Target, an L,D-TPase catalytic domain-containing protein: MGSGATPRGVHVVRARFGAGLPPGAVLLGRKFSGEVFDAELGARFPERDWVLSRILWLGGMEPGRNLGGDVDSFRRFIYIHGTPDYEPMGTPASHGCIRMRNDAVIRLFDQVSVGTRVTITD

Starting nanobody (VHH): EVQLVESGGGLVQPGGSLTLSCAASGFTISGKMMAWYRQAPGKKRELVAGVANEENKGYMDSVKGRFTISRDNAKNSVYLQMNSLRAEDTAVYYCAANLDTYRPKYYWGQGTLVTVSS

Co-folded model of the target and the binder:
């Protein structure tokens, strides 16, 4: 869709990826790429959108708002995931995903299960 | 005390094979990220392969299809099967473990030398 904005409202964790990986492990296609993020890797690919450590793949629970059609969070691949530590926290991701510090996303991953409710607000 | 002891290095001809072993003590490898790194003369240490579990293992591009990382939780050991060896695989190979779930803190073995030469 044209906006790419983070979808609001009630979501659920539908899938989890990256269990056991070290902080900063690079994920491509929801699999460990064989790389662990560092400053050299980041500098080599400065425009690359980094998905690190863990993925929590969200599904919407509110038809017409975040579920179904072209607003469907799951079909848009809306993740909570780790990001390089130098990136500002608290700013919206340009692709609609929710970025977290690597240690924070790992802690969250360990505390939630498939089916855990996640509410996204402004 | 956490210790990692590598073995199996040696001199091998191009196209040959070696199996590296890493015996861990002072912790249980089950549930932990285990990895092999290597360092060639004049180069930075680089990640060769890593395994957290069967669904989460990966390899550097230049070794994909030639190297296989595996673990034996009962023997508390990690292995690197190296096939179709090339001269550029010559390096000291290090076993590594990340025991801190939330921070990158690695423990290292002393390394085992692999030389690929005619």
């Amino acid at each position: 869709m044209g906006s790419g904005a983070t979808p609001r409202g009630v979501h659920v964790v539908r899938a989890r990826f990256g269990a056991g990986l070290p902080p900063g492990a690079v994920l491509l296609g929801r699999k460990f790429s064989g790389e662990v993020f560092d400053a050299e890797l980041g500098a080599r690919f400065p425009e690359r959108d980094w998905v690190l450590s863990r993925i929590l793949w969200l599904g919407g629970m509110e038809p017409g708002r975040n579920l179904g059609g072209d607003v469907d969070s799951f079909r848009r691949f809306i993740y909570i995931h780790g990001t390089p530590d130098y990136e500002p926290m608290g700013t919206p991701a340009s692709h609609g995903c929710i970025r977290m510090r690597n240690d924070a996303v790992i802690r969250l991953f360990d505390q939630v299960s498939v089916g855990t409710r996640v509410t996204i607000t402004d | 005390e956490v210790q990692l002891v590598e073995s199996g290095g040696g001199l091998v001809q191009p196209g040959g094979s070696l199996t590296l072993s890493c015996a861990a003590s002072g912790f249980t490898i089950s549930g932990k990220m285990m990895a092999w790194y290597r360092q060639a003369p004049g180069k930075k240490r680089e990640l060769v392969a890593g395994v957290a579990n069967e669904e989460n293992k990966g390899y550097m591009d230049s070794v994909k299809g030639r190297f296989t990382i595996s673990r034996d939780n009962a023997k508390n050991s990690v292995y690197l099967q190296m096939n179709s060896l090339r001269a550029e695989d010559t390096a000291v190979y290090y076993c590594a473990a990340n025991l801190d779930t939330y921070r990158p803190k690695y423990y290292w073995g002393q390394g085992t030398l692999v030389t690929v030469s005619s």

The site spans two target loops, Gly18 to Pro23 and Phe32 to Val36, the strand residue Arg54, and the helix residues Glu40, Asp103, Ile106, Arg107 and Asp110. The nanobody's CDR2 lies along the first loop, CDR1 sits between the loops, CDR3 reaches from target Pro22 to Asp110, and the framework meets target Glu35 and Glu40.

Numbering runs sequentially along each chain, without an antibody scheme. Every structure and binding verdict here comes from computation rather than experiment. Each mutant is built on and compared with the reference, the best design so far.

## Mutant 1: CDR2

With p.Asn56Asp + p.Tyr59Asn, the nanobody is a far poorer predicted binder. Asn56 had rested against target Gly18 and Leu21 and hydrogen-bonded to the Ala19 backbone, while Tyr59 grazed Ser33 and Gly34. No reliable pose emerges. Aspartate lacks asparagine's hydrogen-bond donor, a possible cause, but neither mutation is isolated.

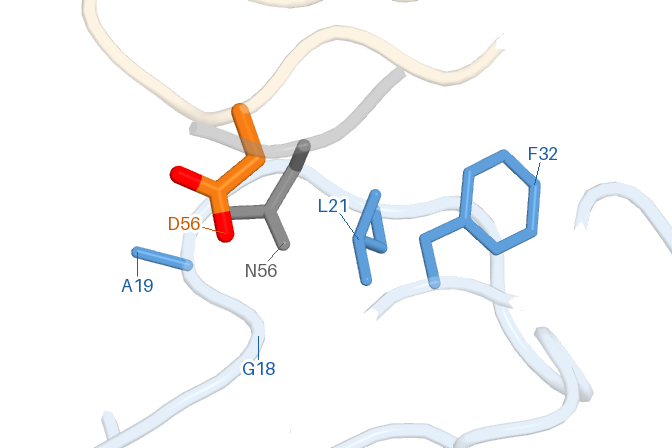
The p.Asn56Asp mutation, old side chain gray and new orange, with target Gly18, Ala19, Leu21 and Phe32 in blue. In every panel, a dashed line is a polar contact in that particular model; a bond that most other predictions lack is treated as absent in the text.

## Mutant 2: CDR3

The pair p.Asn98Leu + p.Arg103Lys is predicted to bind far more weakly. Asn98 had leaned on target Pro22, and Arg103 only brushed Pro23. The mutant cannot be placed with confidence, so its contacts offer no explanation.

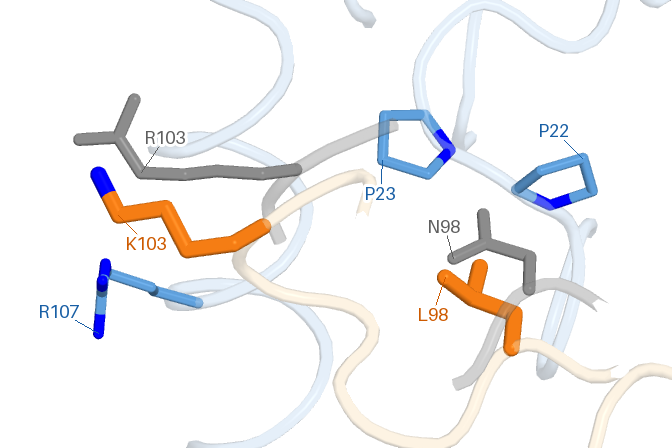
Binder p.Asn98Leu + p.Arg103Lys with target Pro22, Pro23 and Arg107.

## Mutant 3: CDR2 and CDR3

By the model, p.Gly50Ala + p.Asp100Ser is far less likely to bind. Gly50 and Asp100 had only marginal contact with target Phe32 and Pro23, respectively, yet the mutant's docking is uncertain. Either mutation might alter loop shape.

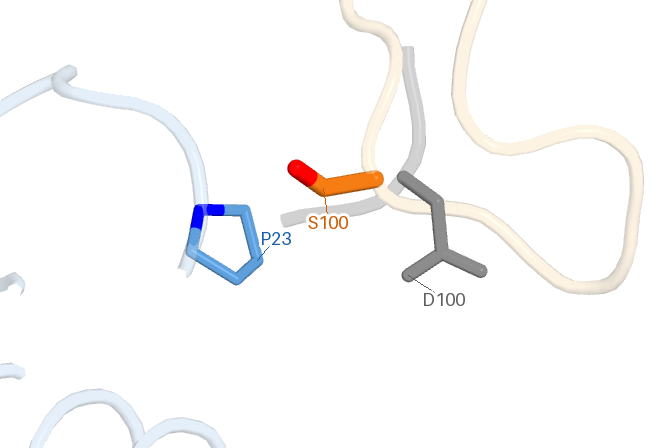
Binder p.Asp100Ser, overlaid on the reference pose, with target Pro23.

## Mutant 4: CDR2

The p.Lys57Ile mutant is predicted to bind more tightly and becomes the reference. Both side chains only skim target Phe32, so contacts do not explain the gain. A hydrophobic residue may suit the ring's surroundings better than a charged one.

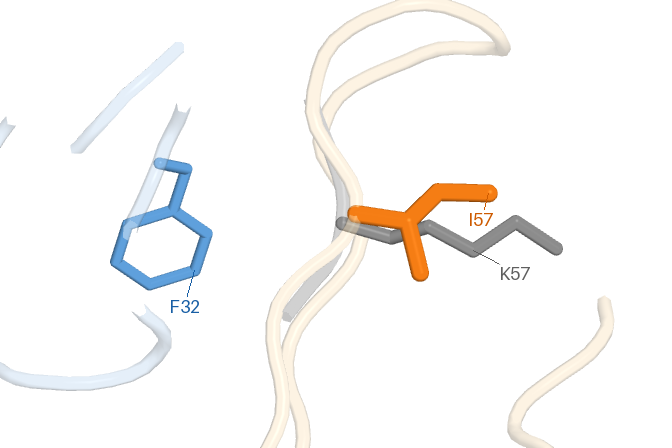
Binder p.Lys57Ile beside target Phe32.

## Mutant 5: CDR1

Introducing p.Met33His gives a poorer predicted binder. Methionine spans target Pro22 and Phe32, whereas histidine keeps only Pro22. Its polar ring probably suits this hydrophobic patch less well.

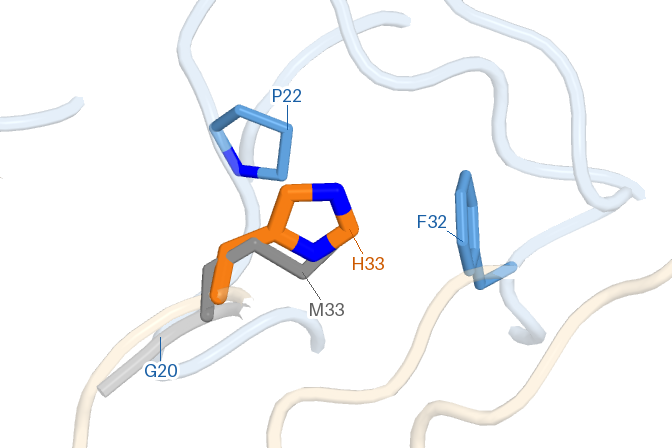
Binder p.Met33His with target Gly20, Pro22 and Phe32.

## Mutant 6: CDR2

With p.Gly50Ser + p.Asn56Val, predicted binding is far weaker, and no dependable pose remains. Valine's side chain cannot reproduce Asn56's hydrogen bond to the target Ala19 backbone, while serine adds a polar group near target Phe32. Either could be responsible.

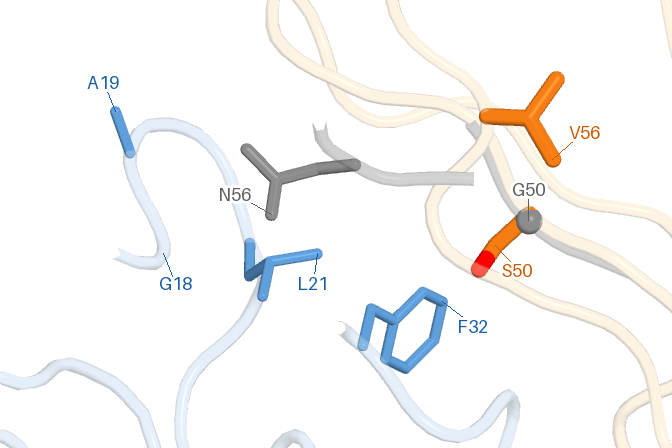
Binder p.Gly50Ser + p.Asn56Val, overlaid on the reference pose, with target Gly18, Ala19, Leu21 and Phe32.

## Mutant 7: CDR2 and CDR3

The model rates p.Asn53Gly + p.Tyr102Phe far less likely to bind and settles on no pose. Asn53 had hydrogen-bonded to the target Ala19 backbone. Tyr102 lay against target Ile106 and Arg107 and hydrogen-bonded to Asp110. Removing both polar groups plausibly loosens two separate anchors.

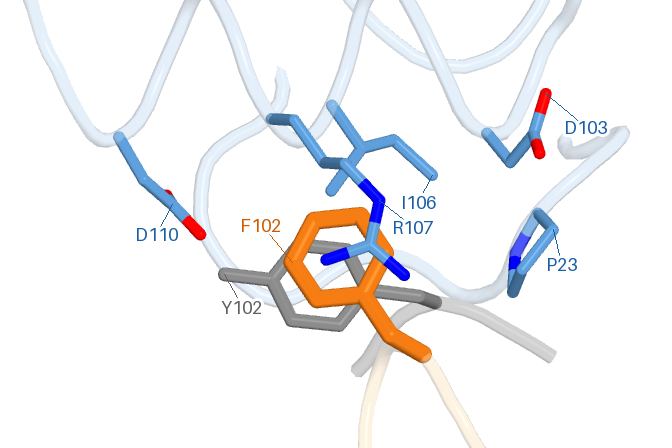
Binder p.Tyr102Phe, overlaid on the reference pose, with target Pro23, Asp103, Ile106, Arg107 and Asp110.

## Mutant 8: CDR1 and CDR2

Combining p.Met33Phe + p.Gly50Pro yields a better predicted binder, and both carry forward. Phe33 keeps target Pro22 but gives up Phe32, which Pro50 now covers along with Gly34. Binder Asn56 moves from target Gly18 to Phe32, Ala52 leaves target Gly20, and Lys44 loses its salt bridge to target Glu40. Added nonpolar contact may outweigh these losses, though neither mutation can be credited alone.

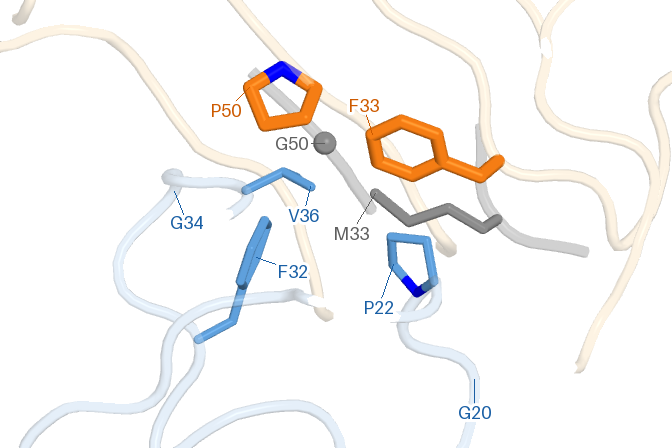
Binder p.Met33Phe + p.Gly50Pro with target Gly20, Pro22, Phe32, Gly34 and Val36.

## Mutant 9: CDR3

With p.Thr101Arg, predicted binding is essentially unchanged, and the reference stands. Threonine only grazes target Pro23 and Ile106. Arginine forms a salt bridge with target Asp110 but also approaches the target's positive Arg54, so attraction and repulsion may cancel.

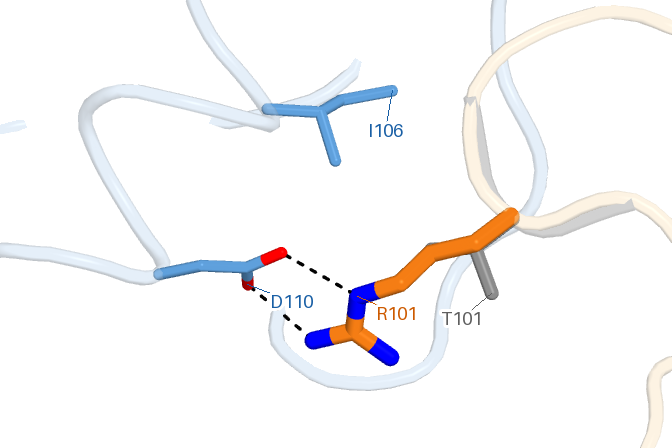
Binder p.Thr101Arg with target Ile106 and Asp110.

## Mutant 10: CDR2 and CDR3

The p.Asn56Phe + p.Tyr102Phe mutant is a far poorer predicted binder, with no trustworthy placement. In the reference, Asn56 sits against target Leu21 and Phe32, where a bulky ring may not fit. Phe102 also lacks the hydroxyl that bonds to target Asp110, so the cause remains ambiguous.

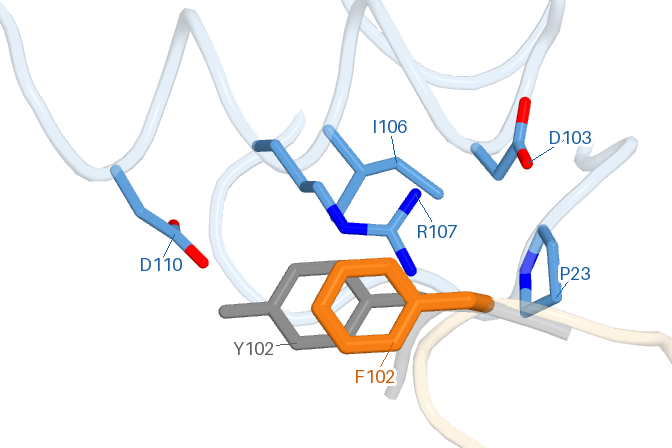
Binder p.Tyr102Phe with target Pro23, Asp103, Ile106, Arg107 and Asp110.

## Mutant 11: CDR3

Together, p.Thr101Arg + p.Arg103Lys make binding more likely, by the model, and set a new reference. Arg101 meets target Ile106 and pairs with Asp110, still near Arg54. Lys103, like the arginine before it, just brushes target Pro23. Binder Lys44 regains target Glu40, Asn98 regains Pro22, and Ala52 trades Leu21 for Gly20. Because Arg101 alone is neutral, Lys103 appears to tip the balance in this pairing, though its own contacts do not show how.

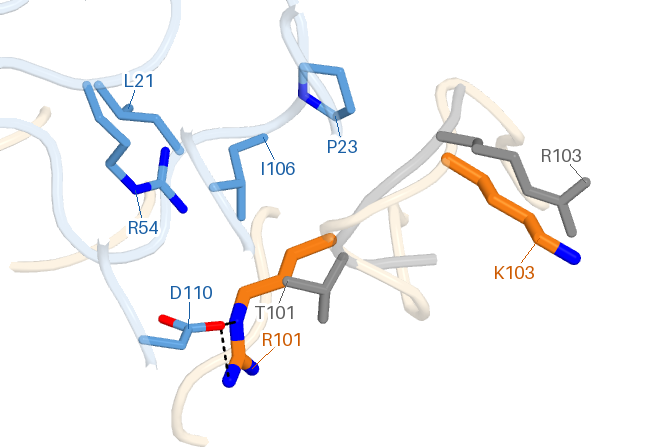
Binder p.Thr101Arg + p.Arg103Lys with target Leu21, Pro23, Arg54, Ile106 and Asp110.

## Mutant 12: CDR2 and CDR3

For p.Ile57Asp + p.Lys103Pro, the prediction is far weaker binding and an unresolved pose. The replaced residues had only glancing contact with target Phe32 and Pro23. A carboxylate near that phenyl ring may be unfavorable, or proline may distort CDR3.

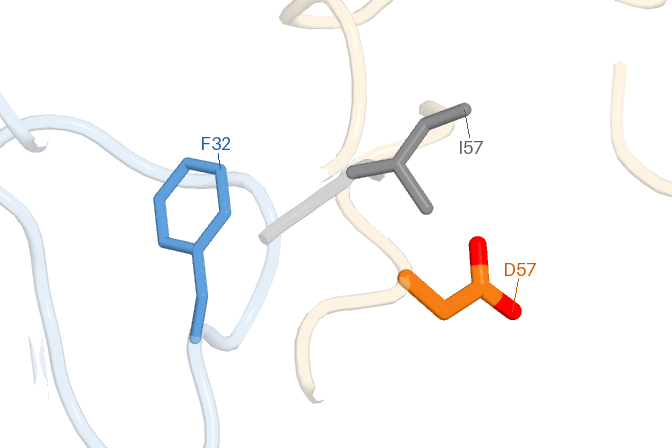
Binder p.Ile57Asp, overlaid on the reference pose, with target Phe32.

## Mutant 13: CDR1 and CDR3

The combination p.Phe33Tyr + p.Pro104Glu is far less likely to bind, by the model. Tyr33 retains target Pro22. Glu104 presses closer to target Pro23 than proline does and hydrogen-bonds to target Asn102, but approaches the negative Asp85. Binder Lys44 loses target Glu40 and nears target Arg44. These like-charge pairings may outweigh the new contacts.

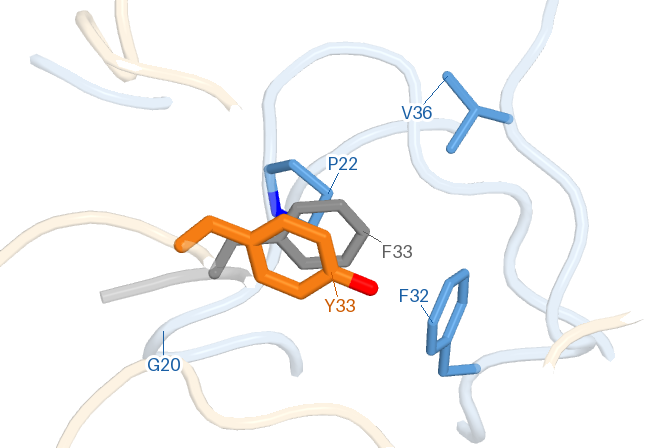
Binder p.Phe33Tyr with target Gly20, Pro22, Phe32 and Val36.

## Mutant 14: CDR2

On its own, p.Ala52Thr gives a far poorer predicted binder. Alanine fits against target Gly20, while threonine holds no lasting contact. The pose shifts, pulling binder Pro50 off target Phe32 and Gly34 and switching Lys44 from target Glu40 to Glu35. The branched side chain is probably too large here.

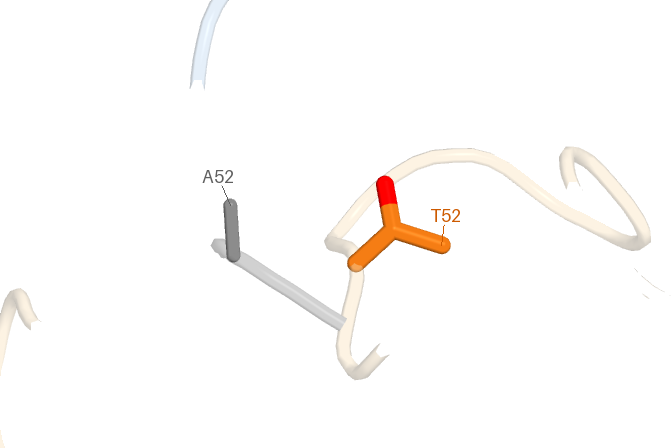
Binder p.Ala52Thr, with the old binder overlaid on the new pose and no target residue near enough to draw.

## Mutant 15: CDR3

With p.Arg101Tyr + p.Tyr102Asp, the nanobody is predicted to bind far more weakly and finds no convincing pose. Both original residues had engaged target Ile106 and Asp110. The mutations remove the salt bridge and put an acid where Asp110 would probably repel it.

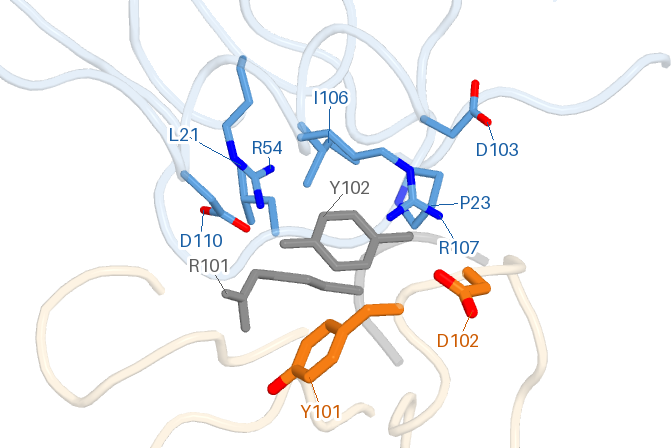
Binder p.Arg101Tyr + p.Tyr102Asp, overlaid on the reference pose, with target Leu21, Pro23, Arg54, Asp103, Ile106, Arg107 and Asp110.

## Mutant 16: CDR2 and CDR3

The p.Pro50Gly + p.Leu99Ile mutant is predicted to bind more tightly and becomes the reference. Restored Gly50 only skims target Phe32 and drops Gly34, and neither residue at binder position 99 holds a target contact. However, binder Ala52 recovers target Leu21, Asn56 returns from Phe32 to Gly18, and Lys44 lies more snugly against Glu40. The benefit may be indirect, through loop seating, and could come from either mutation.

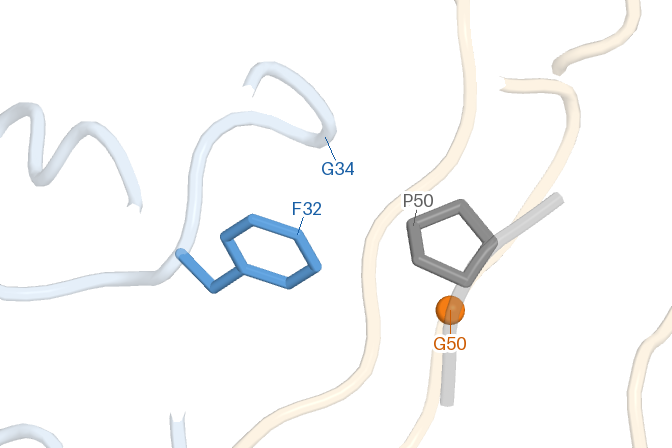
Binder p.Pro50Gly with target Phe32 and Gly34.

## Mutant 17: CDR2

Pairing p.Gly50Asn + p.Ile57Ala makes binding far less likely, by the model. Asn50 only grazes target Leu21 and Phe32, and Ala57 loses isoleucine's light touch on Phe32. The framework appears to slide, with Leu47 moving from target Glu35 to Phe32 and Gly34, and Lys44 losing Glu40.

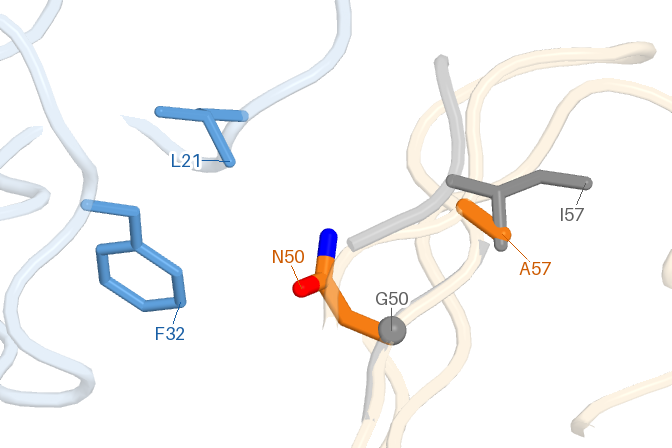
Binder p.Gly50Asn + p.Ile57Ala, with the old binder overlaid on the new pose, beside target Leu21 and Phe32.

## Mutant 18: CDR3

The p.Arg101Lys mutant is a comparable predicted binder, so arginine stays. Lysine keeps target Ile106 and the Asp110 salt bridge while avoiding Arg54. Binder Tyr102 loses some contact with target Asp110, perhaps offsetting that relief.

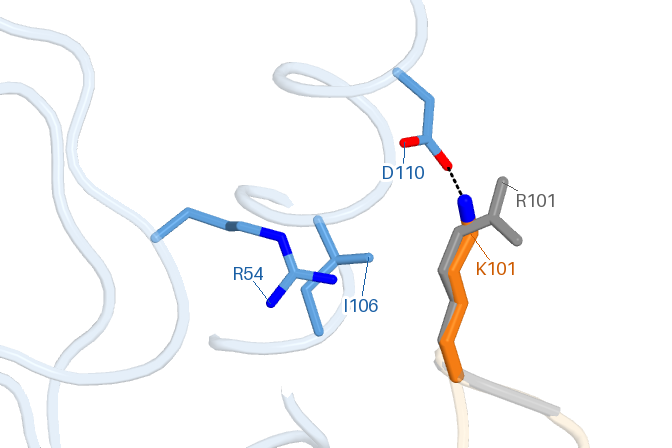
Binder p.Arg101Lys with target Arg54, Ile106 and Asp110.

## What the target wants

The best design overall is mutant 16: EVQLVESGGGLVQPGGSLTLSCAASGFTISGKFMAWYRQAPGKKRELVAGVANEENIGYMDSVKGRFTISRDNAKNSVYLQMNSLRAEDTAVYYCAANIDRYKPKYYWGQGTLVTVSS

It carries p.Met33Phe + p.Lys57Ile + p.Leu99Ile + p.Thr101Arg + p.Arg103Lys and is a far better predicted binder than the start, with a confidently modelled interface.

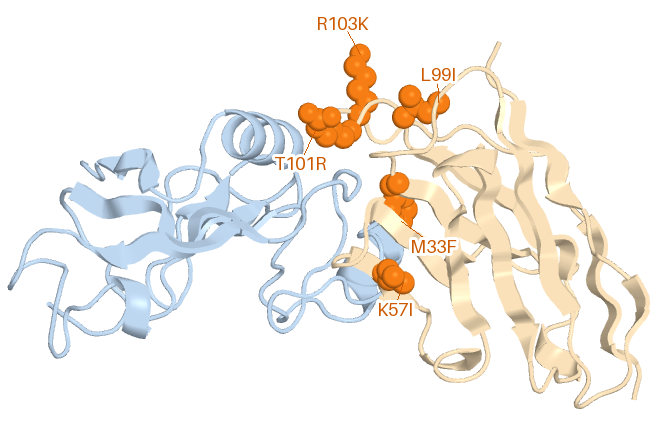
The final complex, target pale blue and binder pale orange, with side chains that differ from the start as orange spheres.

Along target Gly18 to Leu21, the predictions favor a close-fitting CDR2, with small Ala52 and with Asn53 and Asn56 bonding to the Ala19 backbone. Around target Pro22 and Phe32, they favor hydrophobic side chains at binder positions 33 and 57, with Asn98 and Tyr106 also resting on Pro22. At target Ile106 to Asp110, they favor binder Tyr102 beside arginine or lysine at 101, accompanied by Lys103. Framework Lys44 and Leu47 complete the interface at target Glu40 and Glu35.

The clearest things to avoid are threonine at binder position 52 and histidine at 33, each tested alone. Evidence from double mutants is less certain, but argues against replacing Asn53, Asn56, Asn98 or Tyr102, against acids at 56, 57, 102 or 104, and against alanine, serine or asparagine at 50, where the favored designs carry glycine or proline.